# Fitting a nanobody to excisionase

The excisionase surface covered by this nanobody is largely helical, mixing nonpolar side chains with charged ones, and takes in a short, partly polar loop.

Target sequence: MTDEPKKHRFLTISQTAEELNVNQNQIRALLSSGELRGIQVGGRGLWRIGANDIEDFIAETYRRTAERIAAGELKGDGESGPE

Starting nanobody: QLQLVESGGGLVQPGGSLRLSCEASGFTSSRYVMGWYRQAPGKQRELVAFITPYGRQDYADSVKGRFTISRDNAKNTVYLQMNSLRPEDTAIYYCAASRFTSGGPKTYWGKGTPVTVSS

This is the structural model for those sequences.
């Protein structure tokens, strides 16, 4: 097992939305569905999302999207139409 | 305008090596998931490898241990080092750049570079 430097950073919903280029409500929906893992801190529902959880989400989502594109089942870019 | 230009393909014998390059222009590739796909005649295009903006690398099982994806942000370029090549690796190899949007991931494709592994 290699001992590599670890980035033990937690991000807020706002920071995560900026990183993933989506809005905060989309991050909240991902957390609620369990697609994105995170922890709630305190009684006000404050969320913290670990850097490793963000990386896992990106990789898993990319792999799943790539499989659909390869199968010809996705209109690909999230935009259908004459573009 | 976003462009991806692959190079480095060619004819190589089994067991040989090739290094593919994908130069990006019109955008900063370090903010994208950069990937390599391949498509053999009559087959579906398949994911080979990708590298995330945070540097995580992932590979198809068929190429693990033989192929390495890497990124040179100063040159806005992504590489695929292909070692121990087999005839089954024969395909057109495509570079792809992907980024999340509010409507889901969006992917832009290069034109492809052919790789032939044959005696």
């Amino acid at each position: 097992m290699t001992d590599e430097p670890k980035k033990h950073r937690f991000l807020t919903i706002s920071q995560t939305a900026e990183e993933l280029n989506v809005n905060q409500n989309q991050i909240r929906a991902l957390l609620s569905s369990g697609e994105l893992r995170g922890i709630q801190v305190g009684g006000r529902g404050l969320w913290r999302i670990g850097a490793n959880d963000i990386e896992d989400f990106i990789a898993e989502t990319y792999r799943r999207t790539a499989e659909r594109i390869a199968a010809g089942e996705l209109k690909g870019d999230g935009e259908s139409g004459p573009e | 305008q976003l462009q991806l230009v692959e190079s480095g393909g060619g004819l190589v014998q089994p067991g040989g090596s090739l290094r593919l390059s994908c130069e990006a222009s019109g955008f900063t590739s370090s903010r994208y998931v950069m990937g390599w796909y391949r498509q053999a005649p009559g087959k579906q295009r398949e994911l080979v490898a990708f590298i995330t903006p945070y540097g995580r690398q992932d590979y198809a099982d068929s190429v693990k241990g033989r192929f390495t994806i890497s990124r040179d942000n100063a040159k806005n370029t992504v590489y695929l080092q292909m070692n121990s090549l087999r005839p089954e690796d024969t395909a057109i190899y495509y570079c792809a750049a992907s980024r999340f949007t509010s409507g889901g991931p969006k992917t832009y494709w290069g034109k492809g570079t052919p790789v032939t592994v044959s005696s």

All structures and outcomes here are computed from models of the interface, not measured. Numbering runs sequentially along each chain, without an antibody scheme, and residues belong to the nanobody unless marked as the target's. Each trial is compared with the baseline, the best design so far, and its mutations carry forward only where stated.

## Trial 1

What does p.Phe50Val/p.Arg99Phe do?

It is predicted to diminish binding sharply. In the baseline, Phe50 in CDR2 rests on target Ala59, while Arg99 in CDR3 grazes target Asn21. Valine may be too short to replace the ring, but the variant cannot be placed reliably.

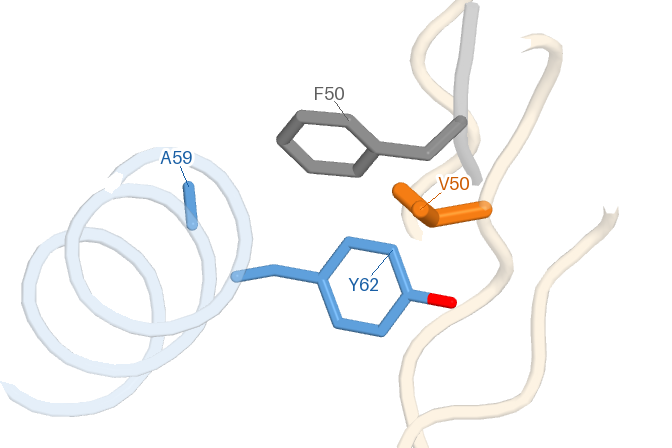
The p.Phe50Val site near target Ala59 and Tyr62, with the old side chain gray, the new one orange and target residues blue. Only one of the repeated predictions is pictured each time, with dashes for its possible hydrogen bonds; the text counts only contacts that most of the models share.

## Trial 2

How does p.Val33Phe/p.Phe50Val fare?

Predicted binding diminishes greatly. Val33 in CDR1 originally meets target Tyr62, and Phe50 meets target Ala59. The small and large side chains appear not to be interchangeable, though the new contacts are uncertain.

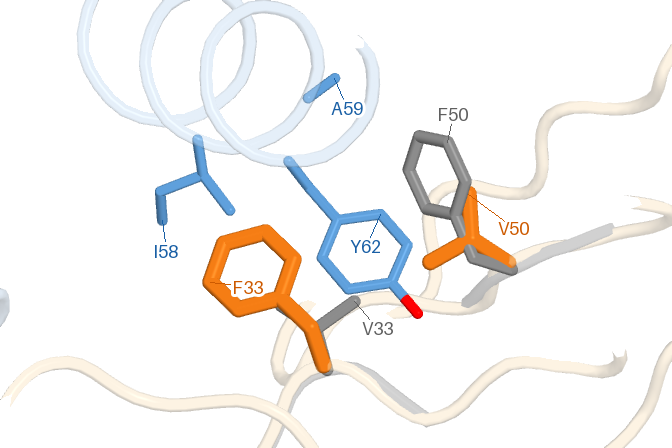
The p.Val33Phe/p.Phe50Val variant laid onto the baseline pose, near target Ile58, Ala59 and Tyr62.

## Trial 3

What follows from p.Gly35Asn/p.Arg56His?

The pair is predicted to diminish binding. Gly35 has no stable target contact, whereas Arg56 forms a salt bridge with target Asp56. Shorter, mostly neutral histidine probably cannot keep that bridge, but no dependable pose confirms this.

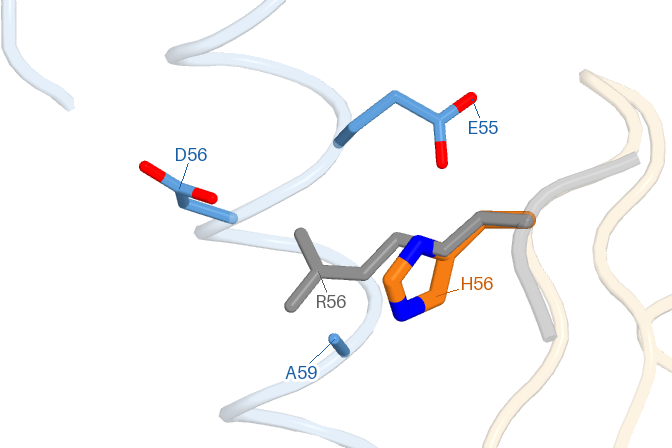
The p.Arg56His site beside target Glu55, Asp56 and Ala59.

## Trial 4

How does p.Phe50Leu/p.Ser98Leu affect binding?

Modelled binding diminishes. Beforehand, Phe50 lies against target Ala59 and Ser98 against target Tyr62. Leucine might underfill the first site or crowd the second; the variant's placement is too uncertain to tell.

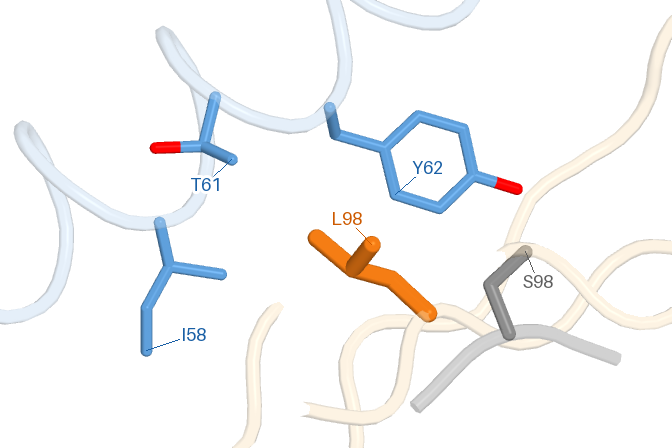
The p.Ser98Leu site near target Ile58, Thr61 and Tyr62.

## Trial 5

What happens with p.Phe100Leu/p.Ser102Asn?

This CDR3 pair is predicted to boost binding and joins the baseline. Leu100 keeps contact with target Phe57 and a backbone hydrogen bond to target Asn21, while trading target Leu20, Ile58 and Thr61 for Val22. Asn102 retains the backbone bond to target Gln26, packs against target Val22 and adds hydrogen bonds to target Asn23. Its amide plausibly suits this polar loop, although either mutation could contribute.

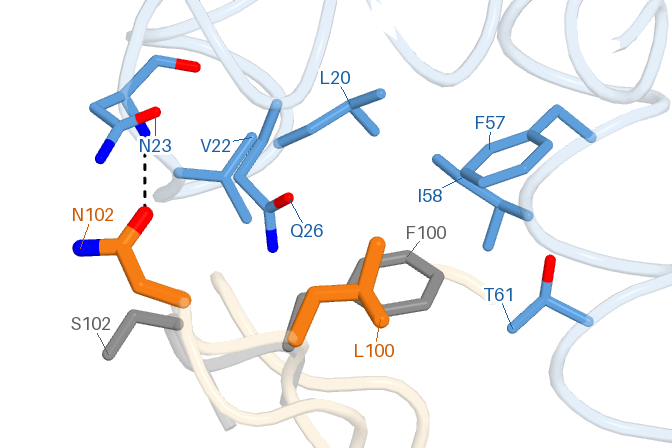
The p.Phe100Leu/p.Ser102Asn sites among target Val22, Asn23, Gln26 and Phe57.

## Trial 6

What does p.Leu100Tyr/p.Lys106His do?

It greatly diminishes predicted binding. Tyr100 reaches target Leu30 and Thr61, but the backbone bonds to target Asn21 and Gln26 disappear, suggesting that the bulky phenol displaces CDR3. Position 106 loses only a faint touch on target Gly78.

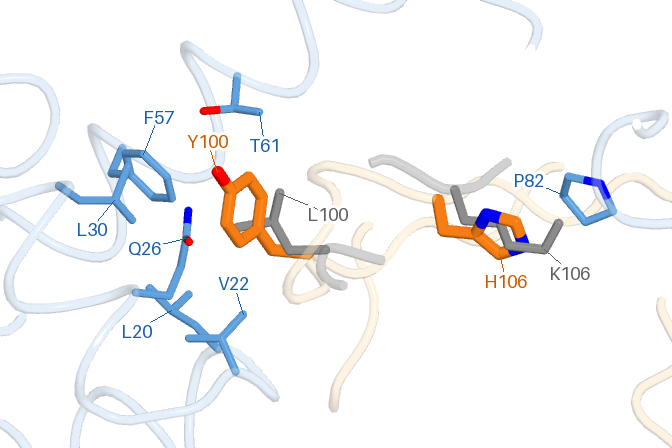
The p.Leu100Tyr/p.Lys106His sites with target Val22, Leu30, Phe57 and Thr61.

## Trial 7

How does p.Tyr54Arg/p.Asp58Glu fare?

It boosts predicted binding, and both mutations carry forward. Arg54 replaces tyrosine's hydrogen bond to target Glu19 with a salt bridge, which may outweigh repulsion from nearby target Arg9. Glu58 preserves aspartate's bridge to target Arg63.

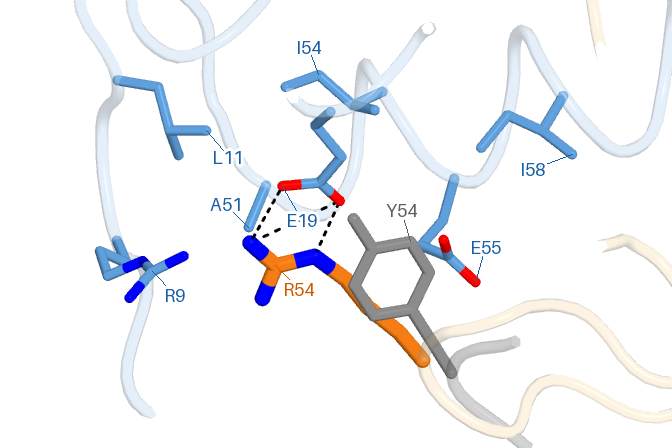
The p.Tyr54Arg site near target Arg9, Glu19 and Glu55.

## Trial 8

What comes of p.Phe50Leu/p.Arg54Tyr?

Binding is predicted to diminish steeply. Phe50 packs against target Ala59, Tyr62 and Arg63, whereas Leu50 only brushes that tyrosine, which also loses contact with framework Tyr37 and Leu47. Tyr54 adds packing but forfeits the salt bridge to target Glu19. Both losses may matter.

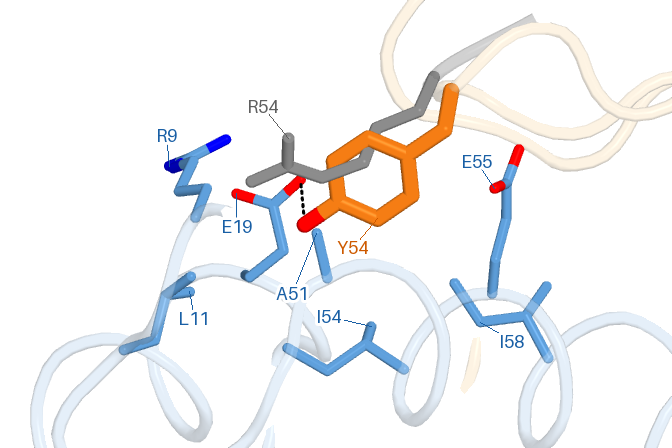
The p.Arg54Tyr site among target Glu19, Ile54, Glu55 and Ile58.

## Trial 9

What is the effect of p.Arg54Phe/p.Asn102Ser?

Computed binding diminishes sharply. Phe54 touches target Glu19 but cannot pair with its charge. Ser102 keeps the backbone bond to target Gln26 while losing target Val22 and Asn23. Weaker polar pairing in both loops is a likely cause.

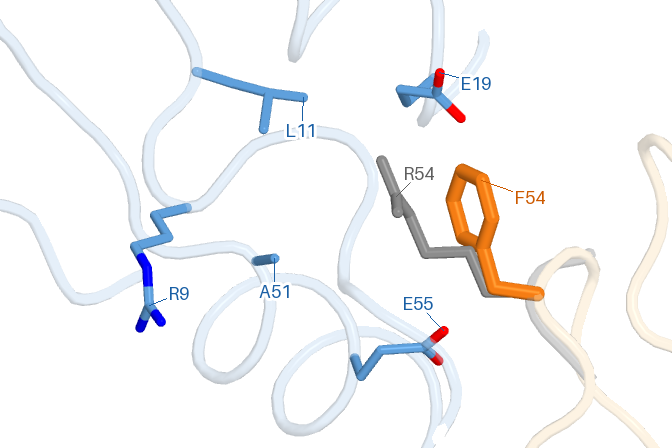
The p.Arg54Phe site beside target Glu19 and Glu55.

## Trial 10

How does p.Val33Ile/p.Arg56Asn compare?

It is predicted to diminish binding. Ile33 adds contact with target Ile58, while Asn56 exchanges the salt bridge to target Asp56 for a hydrogen bond to target Glu55. Even a new bridge from Arg54 to that glutamate apparently fails to compensate.

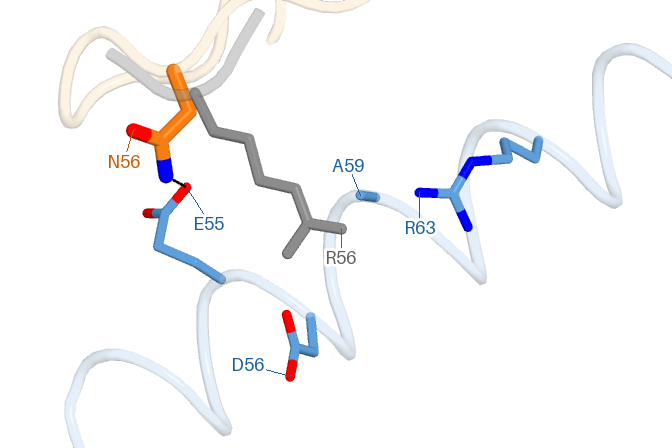
The p.Arg56Asn site near target Glu55, Asp56 and Arg63.

## Trial 11

What happens with p.Asn102Ser/p.Pro105Tyr?

Predicted binding is about unchanged. Ser102 gives up the hydrogen bonds to target Asn23 and Gln26. Where proline made only glancing contact, Tyr105 lies against target Thr61 and Tyr62 and hydrogen-bonds to target Thr61 and the Ile58 backbone. Gain and loss may cancel.

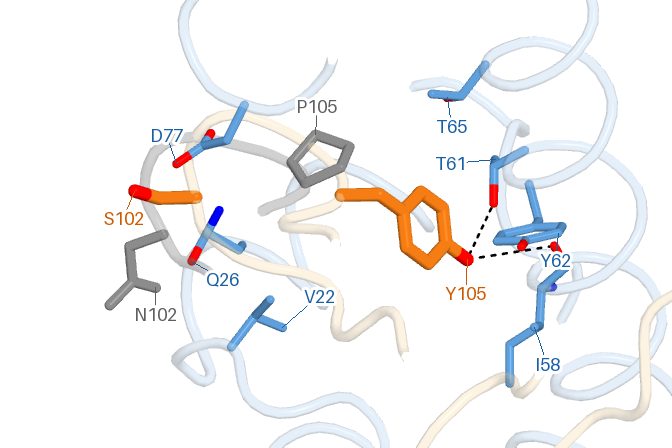
The p.Asn102Ser/p.Pro105Tyr sites with target Gln26, Ile58, Thr61 and Tyr62.

## Trial 12

What does p.Thr52Leu/p.Glu58Asp do?

Modelled binding stays roughly level. Leu52 replaces threonine's hydrogen bond to target Glu55 with packing and still touches target Ile58. Asp58 keeps the bridge to target Arg63, suggesting that charge matters more than length there.

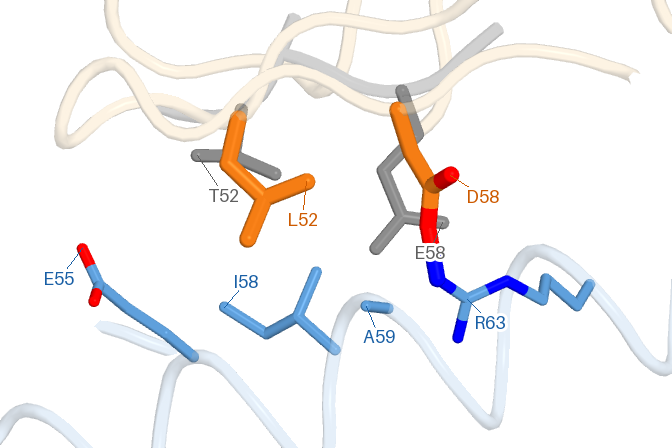
The p.Thr52Leu/p.Glu58Asp sites near target Glu55, Ile58 and Arg63.

## Trial 13

What follows from p.Arg56Asn/p.Asn102Leu?

The pair is predicted to diminish binding greatly. Asn56 bonds to target Glu55 but loses the bridge to target Asp56. Leu102, similar to asparagine in size but nonpolar, keeps only the backbone bond to target Gln26. These losses probably add up.

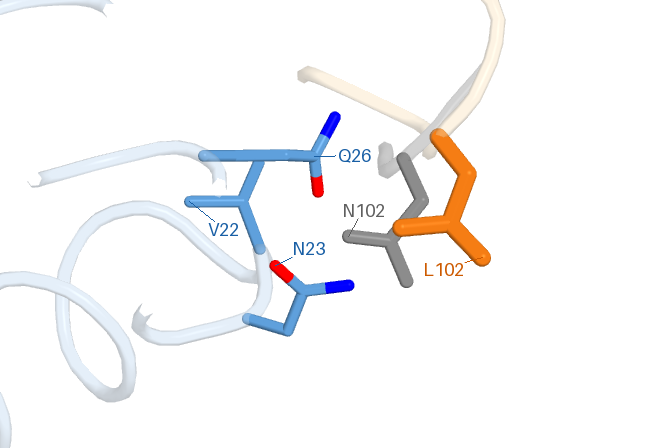
The p.Asn102Leu site beside target Val22, Asn23 and Gln26.

## Trial 14

How does p.Thr52Leu/p.Arg54Lys fare?

Little changes in predicted binding. Leu52 again trades a hydrogen bond for packing against target Glu55. Lys54 maintains the salt bridge to target Glu19, so either positive side chain seems to serve.

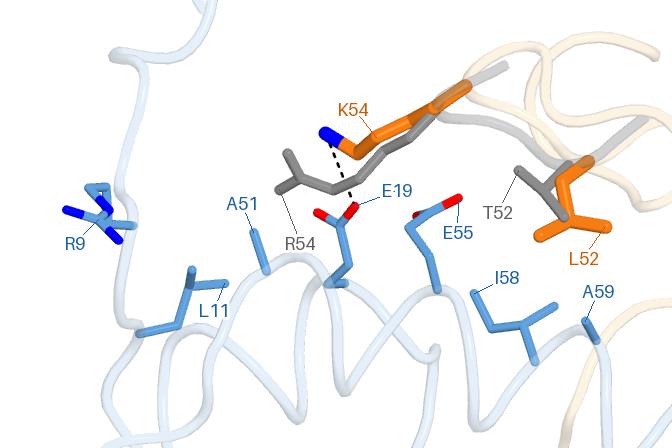
The p.Thr52Leu/p.Arg54Lys sites near target Glu19, Glu55 and Ile58.

## Trial 15

What comes of p.Arg54Tyr/p.Arg56Lys?

Binding is predicted to diminish. Tyr54 hydrogen-bonds to target Glu19 in place of the salt bridge. Lys56, though positive, contacts target Glu55 and Ala59 without bridging to target Asp56, perhaps because it lacks arginine's reach.

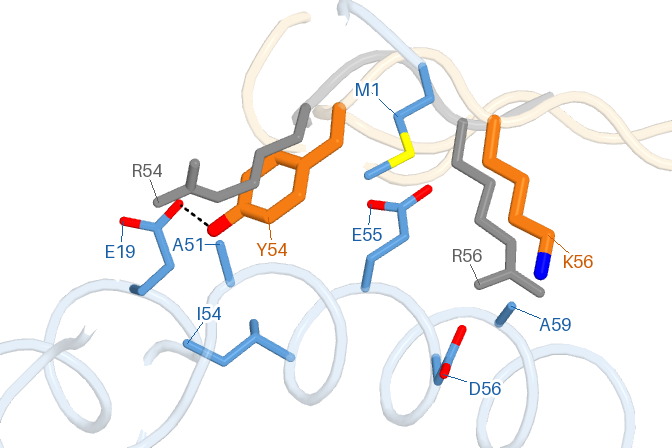
The p.Arg54Tyr/p.Arg56Lys sites with target Glu19, Glu55 and Asp56.

## Trial 16

What is the effect of p.Arg56Leu/p.Asn102Met?

It diminishes computed binding. Leu56 merely skims target Asp56, arginine's former partner. Met102 still packs against target Val22 and Asn23 but loses the hydrogen bonds to the latter. Nonpolar contact seems a poor substitute here.

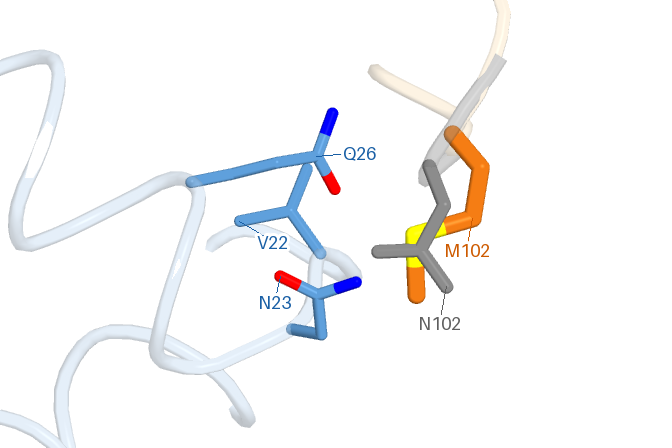
The p.Asn102Met site near target Val22, Asn23 and Gln26.

## Trial 17

How does p.Arg54Phe/p.Gly55Ile compare?

Predicted binding diminishes. Phe54 rests against target Glu19, Ile54 and Glu55 without a salt bridge, and Ile55, like glycine, hardly reaches target Glu55. Lost charge pairing may be responsible, as may reduced loop flexibility.

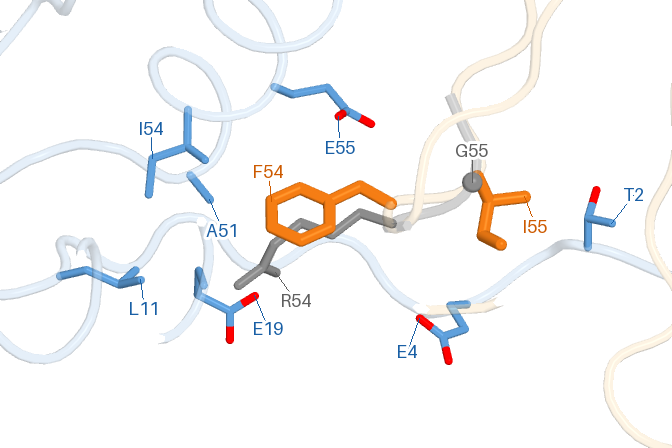
The p.Arg54Phe/p.Gly55Ile sites beside target Glu19, Ile54 and Glu55.

## Trial 18

What happens with p.Gly35Met/p.Lys106Arg?

The pair is predicted to boost binding and is kept. Position 35 only grazes target Tyr62 before and after, and position 106 has no lasting partner. Elsewhere, Tyr37 gains target Ile69, Thr52 and Arg56 gain packing against target Glu55, and Tyr37 and Leu47 lose target Tyr62. These contacts do not clearly explain the improvement.

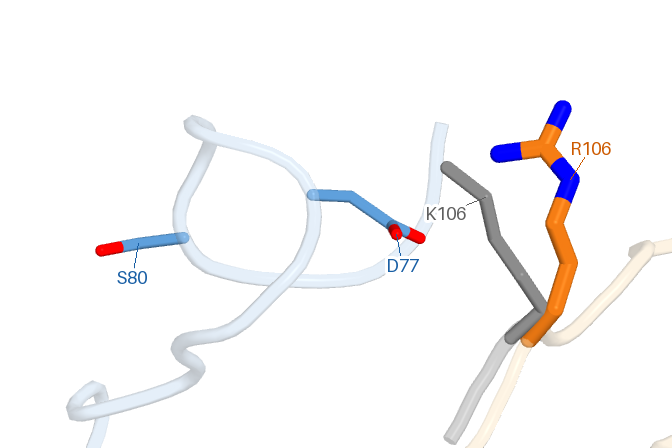
The p.Lys106Arg site with target Asp77 and Ser80.

## What this target wants

The best design carries p.Gly35Met/p.Tyr54Arg/p.Asp58Glu/p.Phe100Leu/p.Ser102Asn/p.Lys106Arg. Together these are predicted to boost binding greatly over the start, with a confidently modelled interface.

Final sequence: QLQLVESGGGLVQPGGSLRLSCEASGFTSSRYVMMWYRQAPGKQRELVAFITPRGRQEYADSVKGRFTISRDNAKNTVYLQMNSLRPEDTAIYYCAASRLTNGGPRTYWGKGTPVTVSS

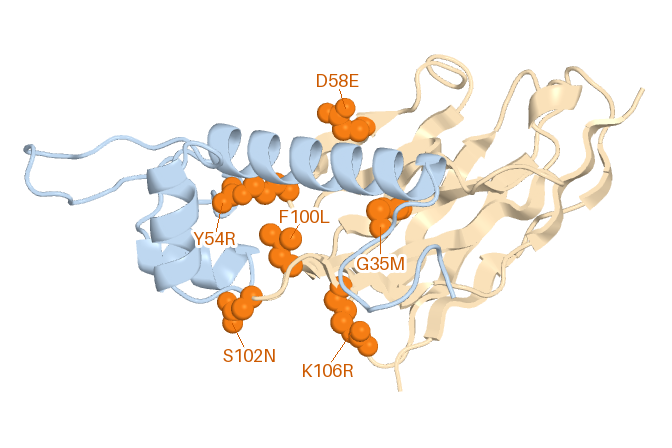
The final complex, with the target pale blue, the nanobody pale orange and side chains that differ from the start as orange spheres.

Because mutations come in pairs, individual roles remain inferences. In CDR2, the predictions favor complementary charges: arginine or lysine at 54 for target Glu19, arginine at 56 for target Asp56, and either acid at 58 for target Arg63. They also favor aromatic Phe50 against target Ala59 and Tyr62. Val33, Tyr37, Leu47 and Trp109 extend the packing along target Tyr62, Ala66 and Ile69.

In CDR3, the predictions favor a moderately sized nonpolar leucine at 100 beside target Phe57, and asparagine's amide at 102 for target Asn23. The choices to avoid, judging by the pairs with diminished predicted binding, are smaller aliphatic residues at 50, aromatics at 54, replacements for Arg56, tyrosine at 100 and nonpolar side chains at 102.